A nanobody against a PemK/MazF family toxin

The starting design is a 114-residue nanobody, modelled against the edge of a strand and the nearby loops of a type II toxin-antitoxin system PemK/MazF family toxin from Acetobacteraceae. Every structure and outcome here is computed, not measured. Residues are numbered sequentially along each chain, not by an antibody scheme.

Target: MRRGDIVLIADRGGGDYAGKPRPAVIVQSELFPETNSITLCLLTTHMSGAPLLRVAVEPGERSGLRNTSHIQIEKLTTIRRDRVAATIGRISTEESLALNRSLAVFLGFG

Starting nanobody: QVQLVESGGGLVQAEGSLRLSCLVSGDISSTGALGWYRQAPGKQREFVARIIRSGITDYADSVRGRFTISKDNSKKTLYLQMGSLQPEDTAVYYCRLGDSRSYWGQGTQVTVSS

In CDR1, the binder's T31 rests on the target's A86 and hydrogen-bonds to T87, both backbone to backbone and through a side chain. In CDR2, R50 reaches the target's G64 backbone and I88, I52 touches A86, R53 bonds to the V84 backbone, and I56 lies on P21. The binder's F47, D58, Y59 and D61 surround the target's R66, while its framework residues Y37, R45 and W104 meet the target's E61. In CDR3, S100 hydrogen-bonds to the target's D5.

Is D58F predicted to undermine what the starting design does well? Yes, severely. The binder's D58 forms a salt bridge with the target's R66, whereas the mutant cannot be placed on the target with confidence. Phenylalanine can stack against arginine, but here that apparently cannot replace a negative charge.

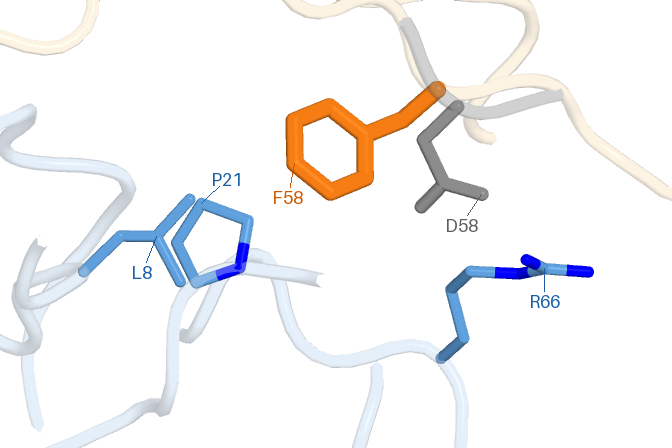
D58F near the target's L8, P21 and R66, with the old side chain gray, the new one orange and target residues blue. Throughout, dashed lines are the polar contacts of just the one model drawn; the text follows the consensus of the predictions, so the two can differ.

Is the modelled effect of R96Q on affinity enhancing, neutral or detrimental? Strongly enhancing. In CDR3, the binder's R96 only grazes the target's E61 and I88, and glutamine makes no lasting contact, so no new bond explains the gain. Removing a long, charged side chain with little to do may ease the fit. This mutant becomes the best design so far.

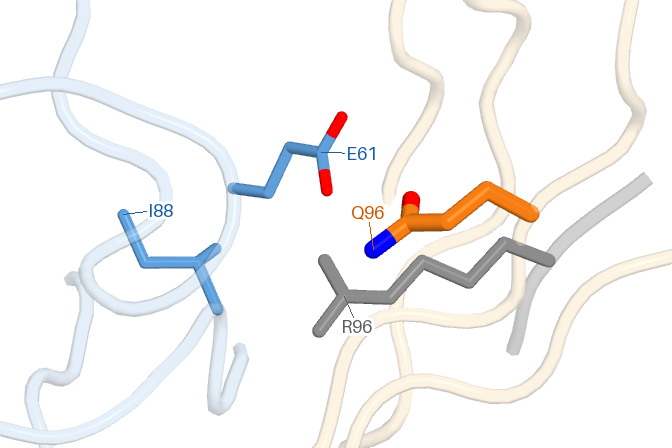
R96Q beside the target's E61 and I88.

Would T31V be expected to disrupt binding? Yes, badly. The binder's threonine packs against the target's A86 and hydrogen-bonds to T87, but with valine no reliable pose emerges. Valine has nearly the same shape, with a methyl in place of the hydroxyl, which suggests that a polar group suits this strand edge.

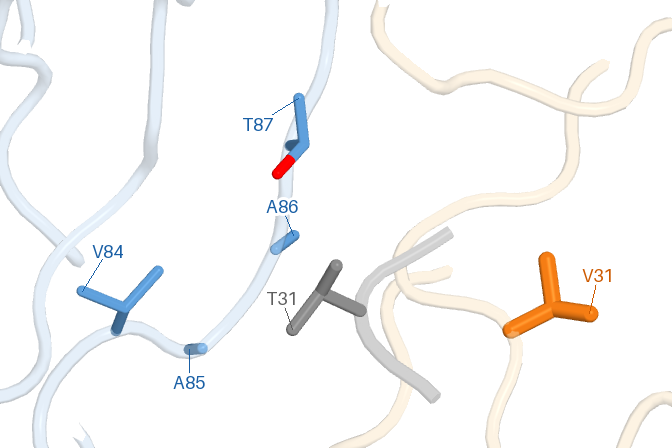
T31V laid onto the earlier design's pose, with the target's V84 to T87.

Does I52L make this a better binder in the model? No, a worse one. The binder's isoleucine touches the target's A86, and leucine reaches L8 as well, so the contacts do not explain the decline. Perhaps leucine's different branching fits less comfortably.

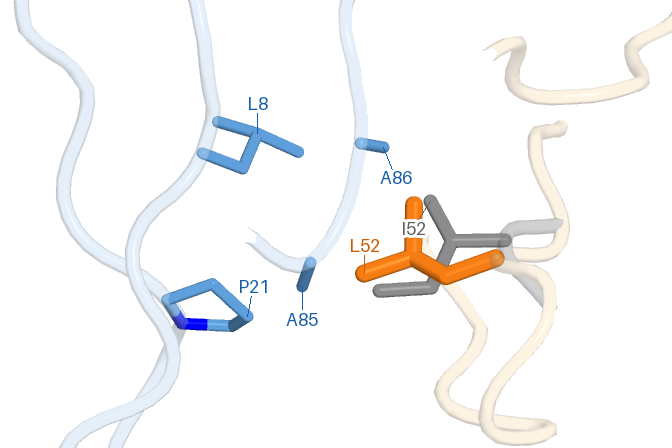
I52L among the target's L8, P21, A85 and A86.

What are T31S and S100D together likely to do to binding? Likely diminish it greatly. The binder's S31 keeps both hydrogen bonds to the target's T87 but no longer packs on A86, probably for lack of threonine's methyl. D100 trades a hydrogen bond to the target's D5 for a salt bridge with R2, and the binder's Y37 leaves E61. This mutant alone cannot show which change is responsible.

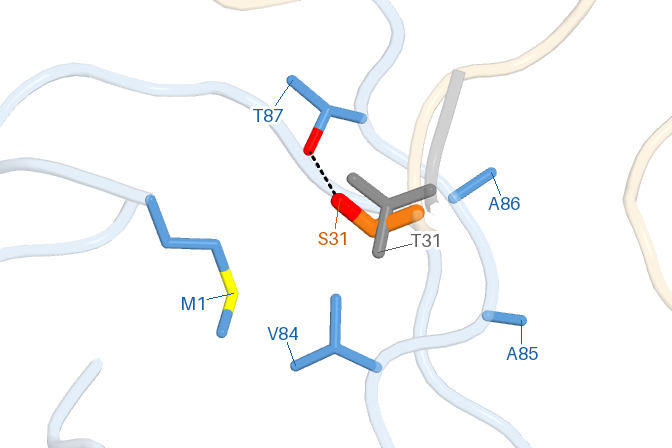
T31S with the target's M1 and V84 to T87.

Is R53I predicted to undermine the best design so far? Yes, it weakens it. At this stage the binder's R53 merely brushes the target's A85, as does isoleucine, so the contacts offer no explanation. A flexible, charged side chain may simply suit this spot, near the target's acidic D82, better than a greasy one.

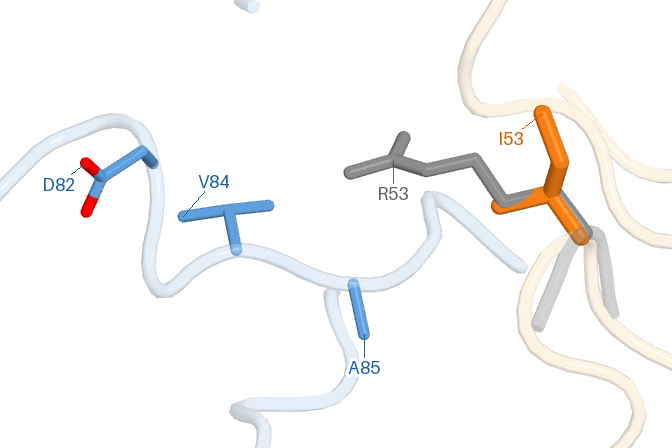
R53I near the target's D82, V84 and A85.

How should T31L with R53Y be classed for predicted affinity? As strongly detrimental. The binder's L31 keeps the backbone bond to the target's T87 but loses the other hydrogen bond and the packing on A86. Y53 gives up a faint touch on A85 and finds no steady partner, and the binder's Y37 loses the target's E61. Either change could be costly, since both positions have already suffered from single substitutions.

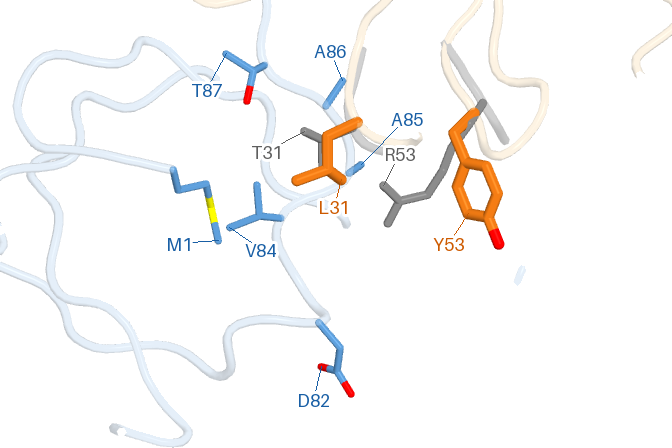
T31L and R53Y with the target's D82 and V84 to T87.

Would A33V with R53S disrupt the modelled binding? Yes, drastically. The binder's A33, in CDR1, lies just within reach of the target's A86, T87 and I88, and R53 just within reach of A85. The mutant has no dependable pose. Valine may crowd the strand, but its effect cannot be separated from the loss of arginine.

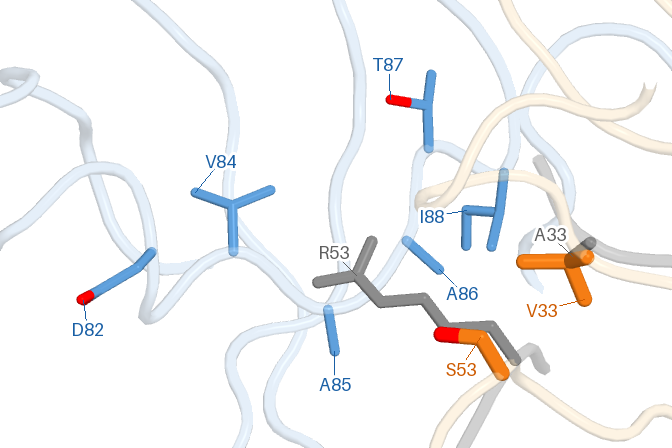
A33V and R53S along the target's D82 and V84 to I88.

Does S100D by itself make a better binder, as computed? No, a far worse one. The binder's serine hydrogen-bonds to the target's D5, while aspartate only skims R2, and the binder's T31 also loses its side-chain bond to T87. Repulsion from the acidic D5 is a plausible cause. This change could account for the earlier decline with T31S, leaving the effect of serine at 31 unsettled.

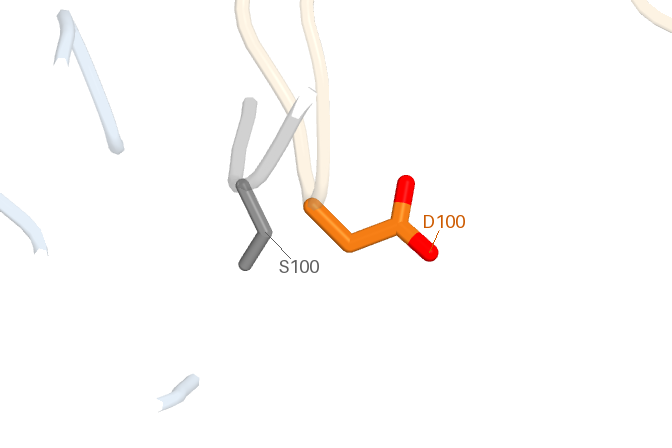
S100D, with the old binder laid onto the new pose and no target residue close enough to draw.

What is I52F likely to do to binding? Likely reduce it sharply. The binder's isoleucine sits against the target's A86, but with phenylalanine the complex cannot be modelled confidently. A rigid ring is probably too bulky for the space.

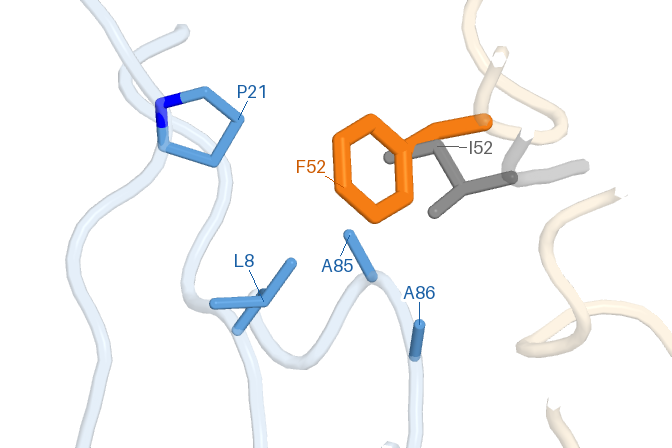
I52F among the target's L8, P21, A85 and A86.

Is D58G expected to undermine the best design so far? Yes, heavily. The binder's aspartate both lies against the target's R66 and pairs with its charge, and glycine leaves no trustworthy pose. Since glycine adds no bulk, crowding is unlikely to be the common problem at this position. The missing charge fits better.

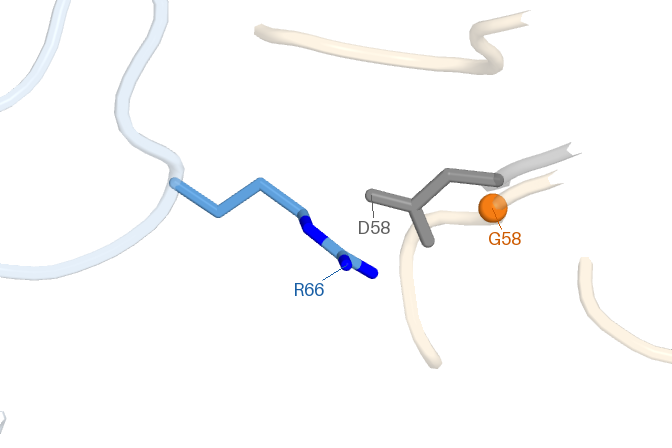
D58G beside the target's R66.

Is D58L enhancing, neutral or detrimental for computed affinity? Strongly detrimental. The binder again gives up its salt bridge to the target's R66, and no convincing pose remains. Leucine is roughly aspartate's shape without its charge, so filling the space seems not to be enough.

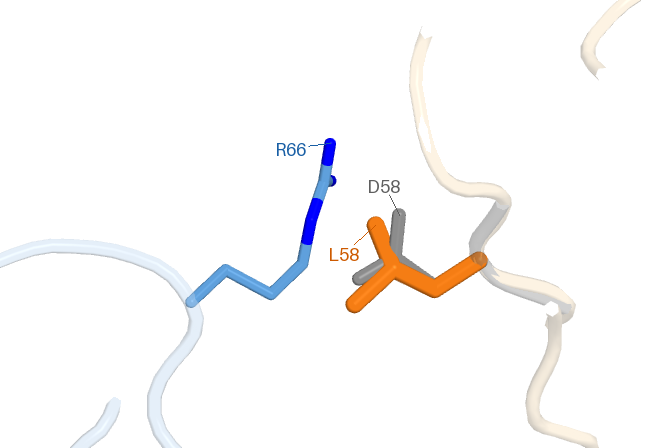
D58L laid onto the earlier design's pose, beside the target's R66.

Would T31Q with D99L be predicted to disrupt binding? Yes, severely. The binder's T31 fits closely against the target's A86 and T87, while D99 in CDR3 lightly touches T87, I88 and G89. The mutant's placement is too uncertain to read contacts from. Glutamine is polar but may be too long here, though the leucine could also be at fault.

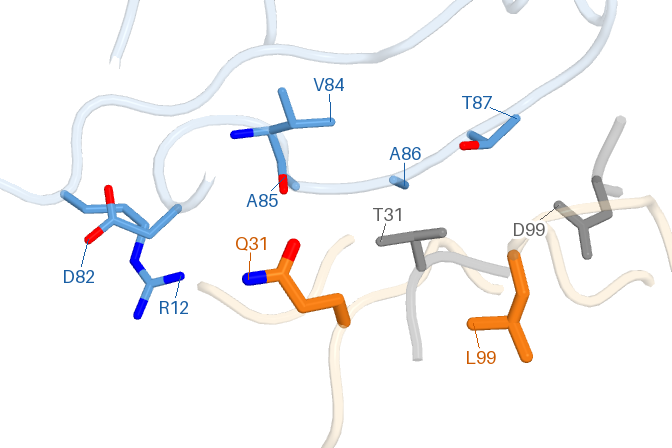
T31Q and D99L with the target's R12, D82 and V84 to T87.

Does I52V give a better predicted binder? No, a much worse one. Valine still packs against the target's A86, as isoleucine does, but the binder's T31 loses its own contact with that residue. With leucine and phenylalanine also faring poorly, this site appears to need isoleucine's particular length and branching.

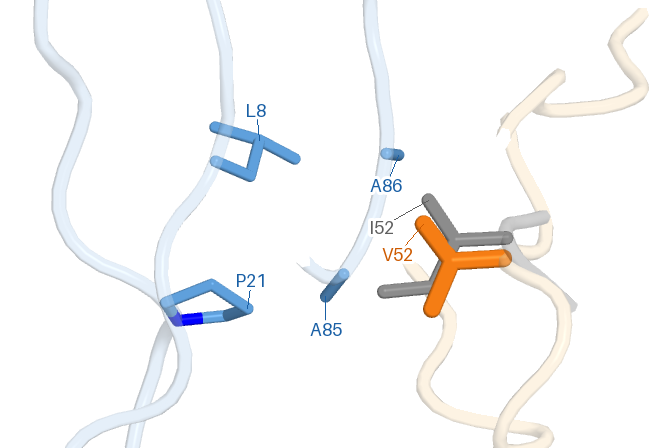
I52V among the target's L8, P21, A85 and A86.

What is I56Y likely to do to binding? Likely enhance it. The binder's isoleucine touches only the target's P21, whereas tyrosine covers K20 too, and the binder's I52 now reaches L8. Aromatic rings pack well against proline and the hydrocarbon stretch of lysine, which probably explains the gain. This is now the best design so far, carrying R96Q and I56Y.

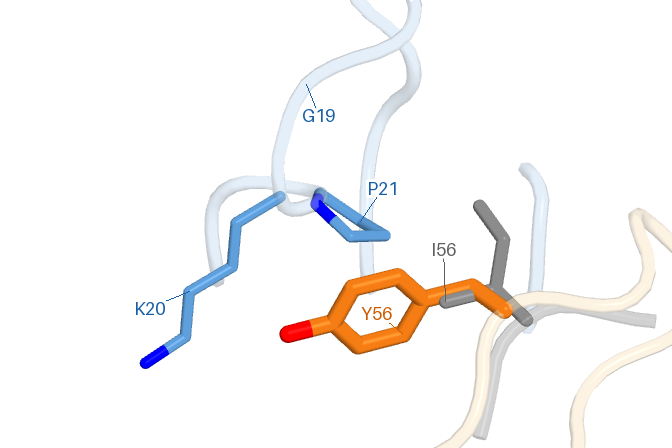
I56Y against the target's G19, K20 and P21.

Is Y56R predicted to undermine what that design does well? Yes, by a wide margin. The binder's arginine keeps the target's P21 and adds a hydrogen bond to the G19 backbone, but it loses K20, and the binder's I52 slips off L8. One hydrogen bond seems poor compensation for the ring, especially with a positive charge brought near a lysine.

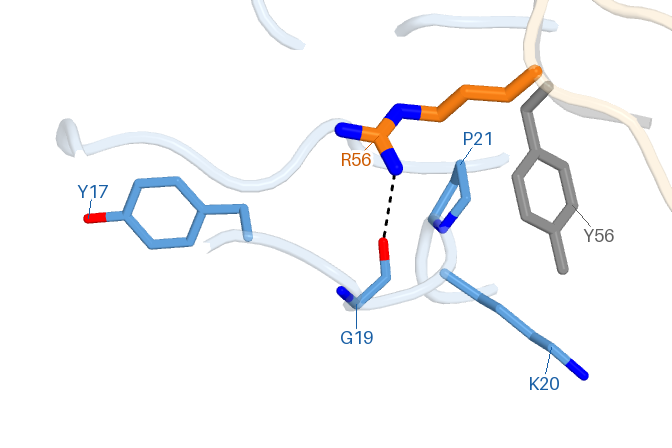
Y56R with the target's Y17, G19, K20 and P21.

Where does A33P with I52A fall for modelled affinity? It is strongly detrimental. The binder's A33 grazes the target's A86 to I88, and I52 packs against L8 and A86; with both replaced, no pose is credible. Alanine probably leaves a gap and proline may distort the backbone, but neither is tested alone.

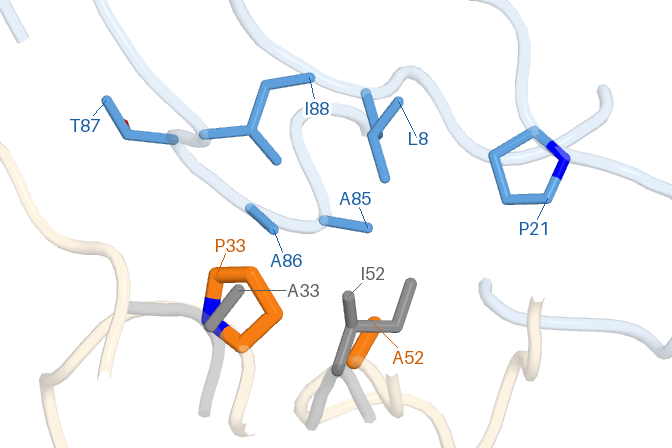
A33P and I52A with the target's L8, P21 and A85 to I88.

Would Y59F with G98F be expected to disrupt binding? No, the pair is predicted to enhance it. The binder's F59 keeps tyrosine's backbone hydrogen bond to the target's R66. In CDR3, G98 hardly reaches the target's T87 and I88, whereas F98 lies across both and G89. The binder's R53 also settles against A85, although T31 loses its side-chain bond to T87 and S100 its bond to D5. The new ring is a plausible source of the gain, but neither change is isolated. Both are carried into the best design so far.

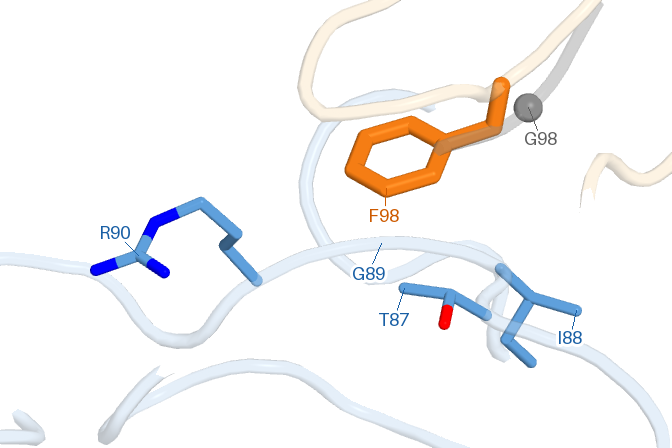
G98F over the target's T87, I88, G89 and R90.

Do D58P and S100A make a better binder in the prediction? No, a far worse one. The binder's D58 pairs with the target's R66, while S100 by now only brushes R2 and R90. The mutant yields no reliable pose. Losing the salt bridge fits every other result at 58, though proline's rigidity or the alanine may contribute.

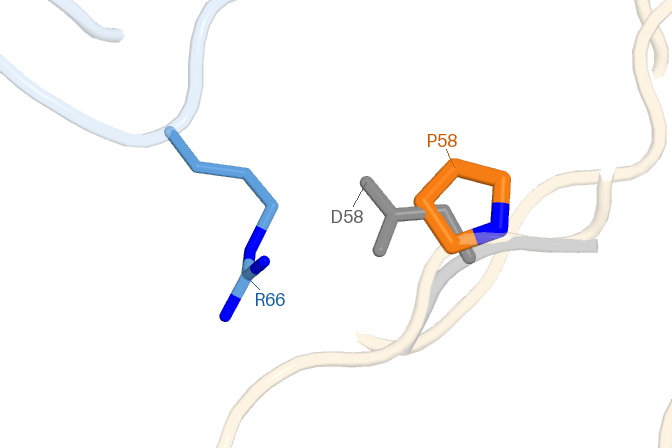
D58P laid onto the earlier design's pose, beside the target's R66.

The best design overall carries I56Y, Y59F, R96Q and G98F. It is predicted to bind far better than the start, and its interface is modelled with confidence.

Final nanobody: QVQLVESGGGLVQAEGSLRLSCLVSGDISSTGALGWYRQAPGKQREFVARIIRSGYTDFADSVRGRFTISKDNSKKTLYLQMGSLQPEDTAVYYCQLFDSRSYWGQGTQVTVSS

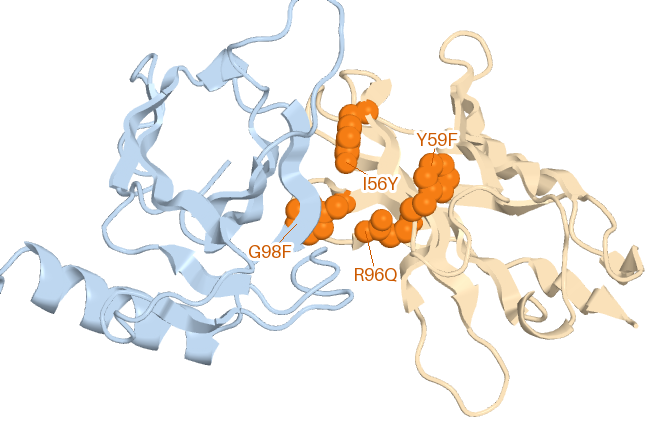
The final complex, with the target pale blue, the binder pale orange and the side chains that differ from the start as orange spheres.

The predictions favor a binder that fits closely along the target's strand from A85 to G89. That means threonine at binder position 31, paired backbone to backbone with T87, and isoleucine at 52 against L8 and A86. Arginine is preferred at 53, where it finally contacts V84 and A85. They also favor aspartate at 58 to meet the target's R66, tyrosine at 56 over G19 to P21, and neutral glutamine rather than arginine at 96. Phenylalanine at 98 covers T87 to G89, though its support comes only in combination with Y59F. The binder's R50 and its framework contacts with the target's E61 and R66 persist but are untested.

The predictions argue against removing the charge at binder position 58, reshaping 52, putting a hydrophobic side chain at 31 or 53, and placing arginine at 56 or aspartate at 100. Alanine is the cautious choice at 33, where replacements are tried only in pairs. An added contact is no guarantee of better predicted binding: the side chain's shape and charge must suit its surroundings too.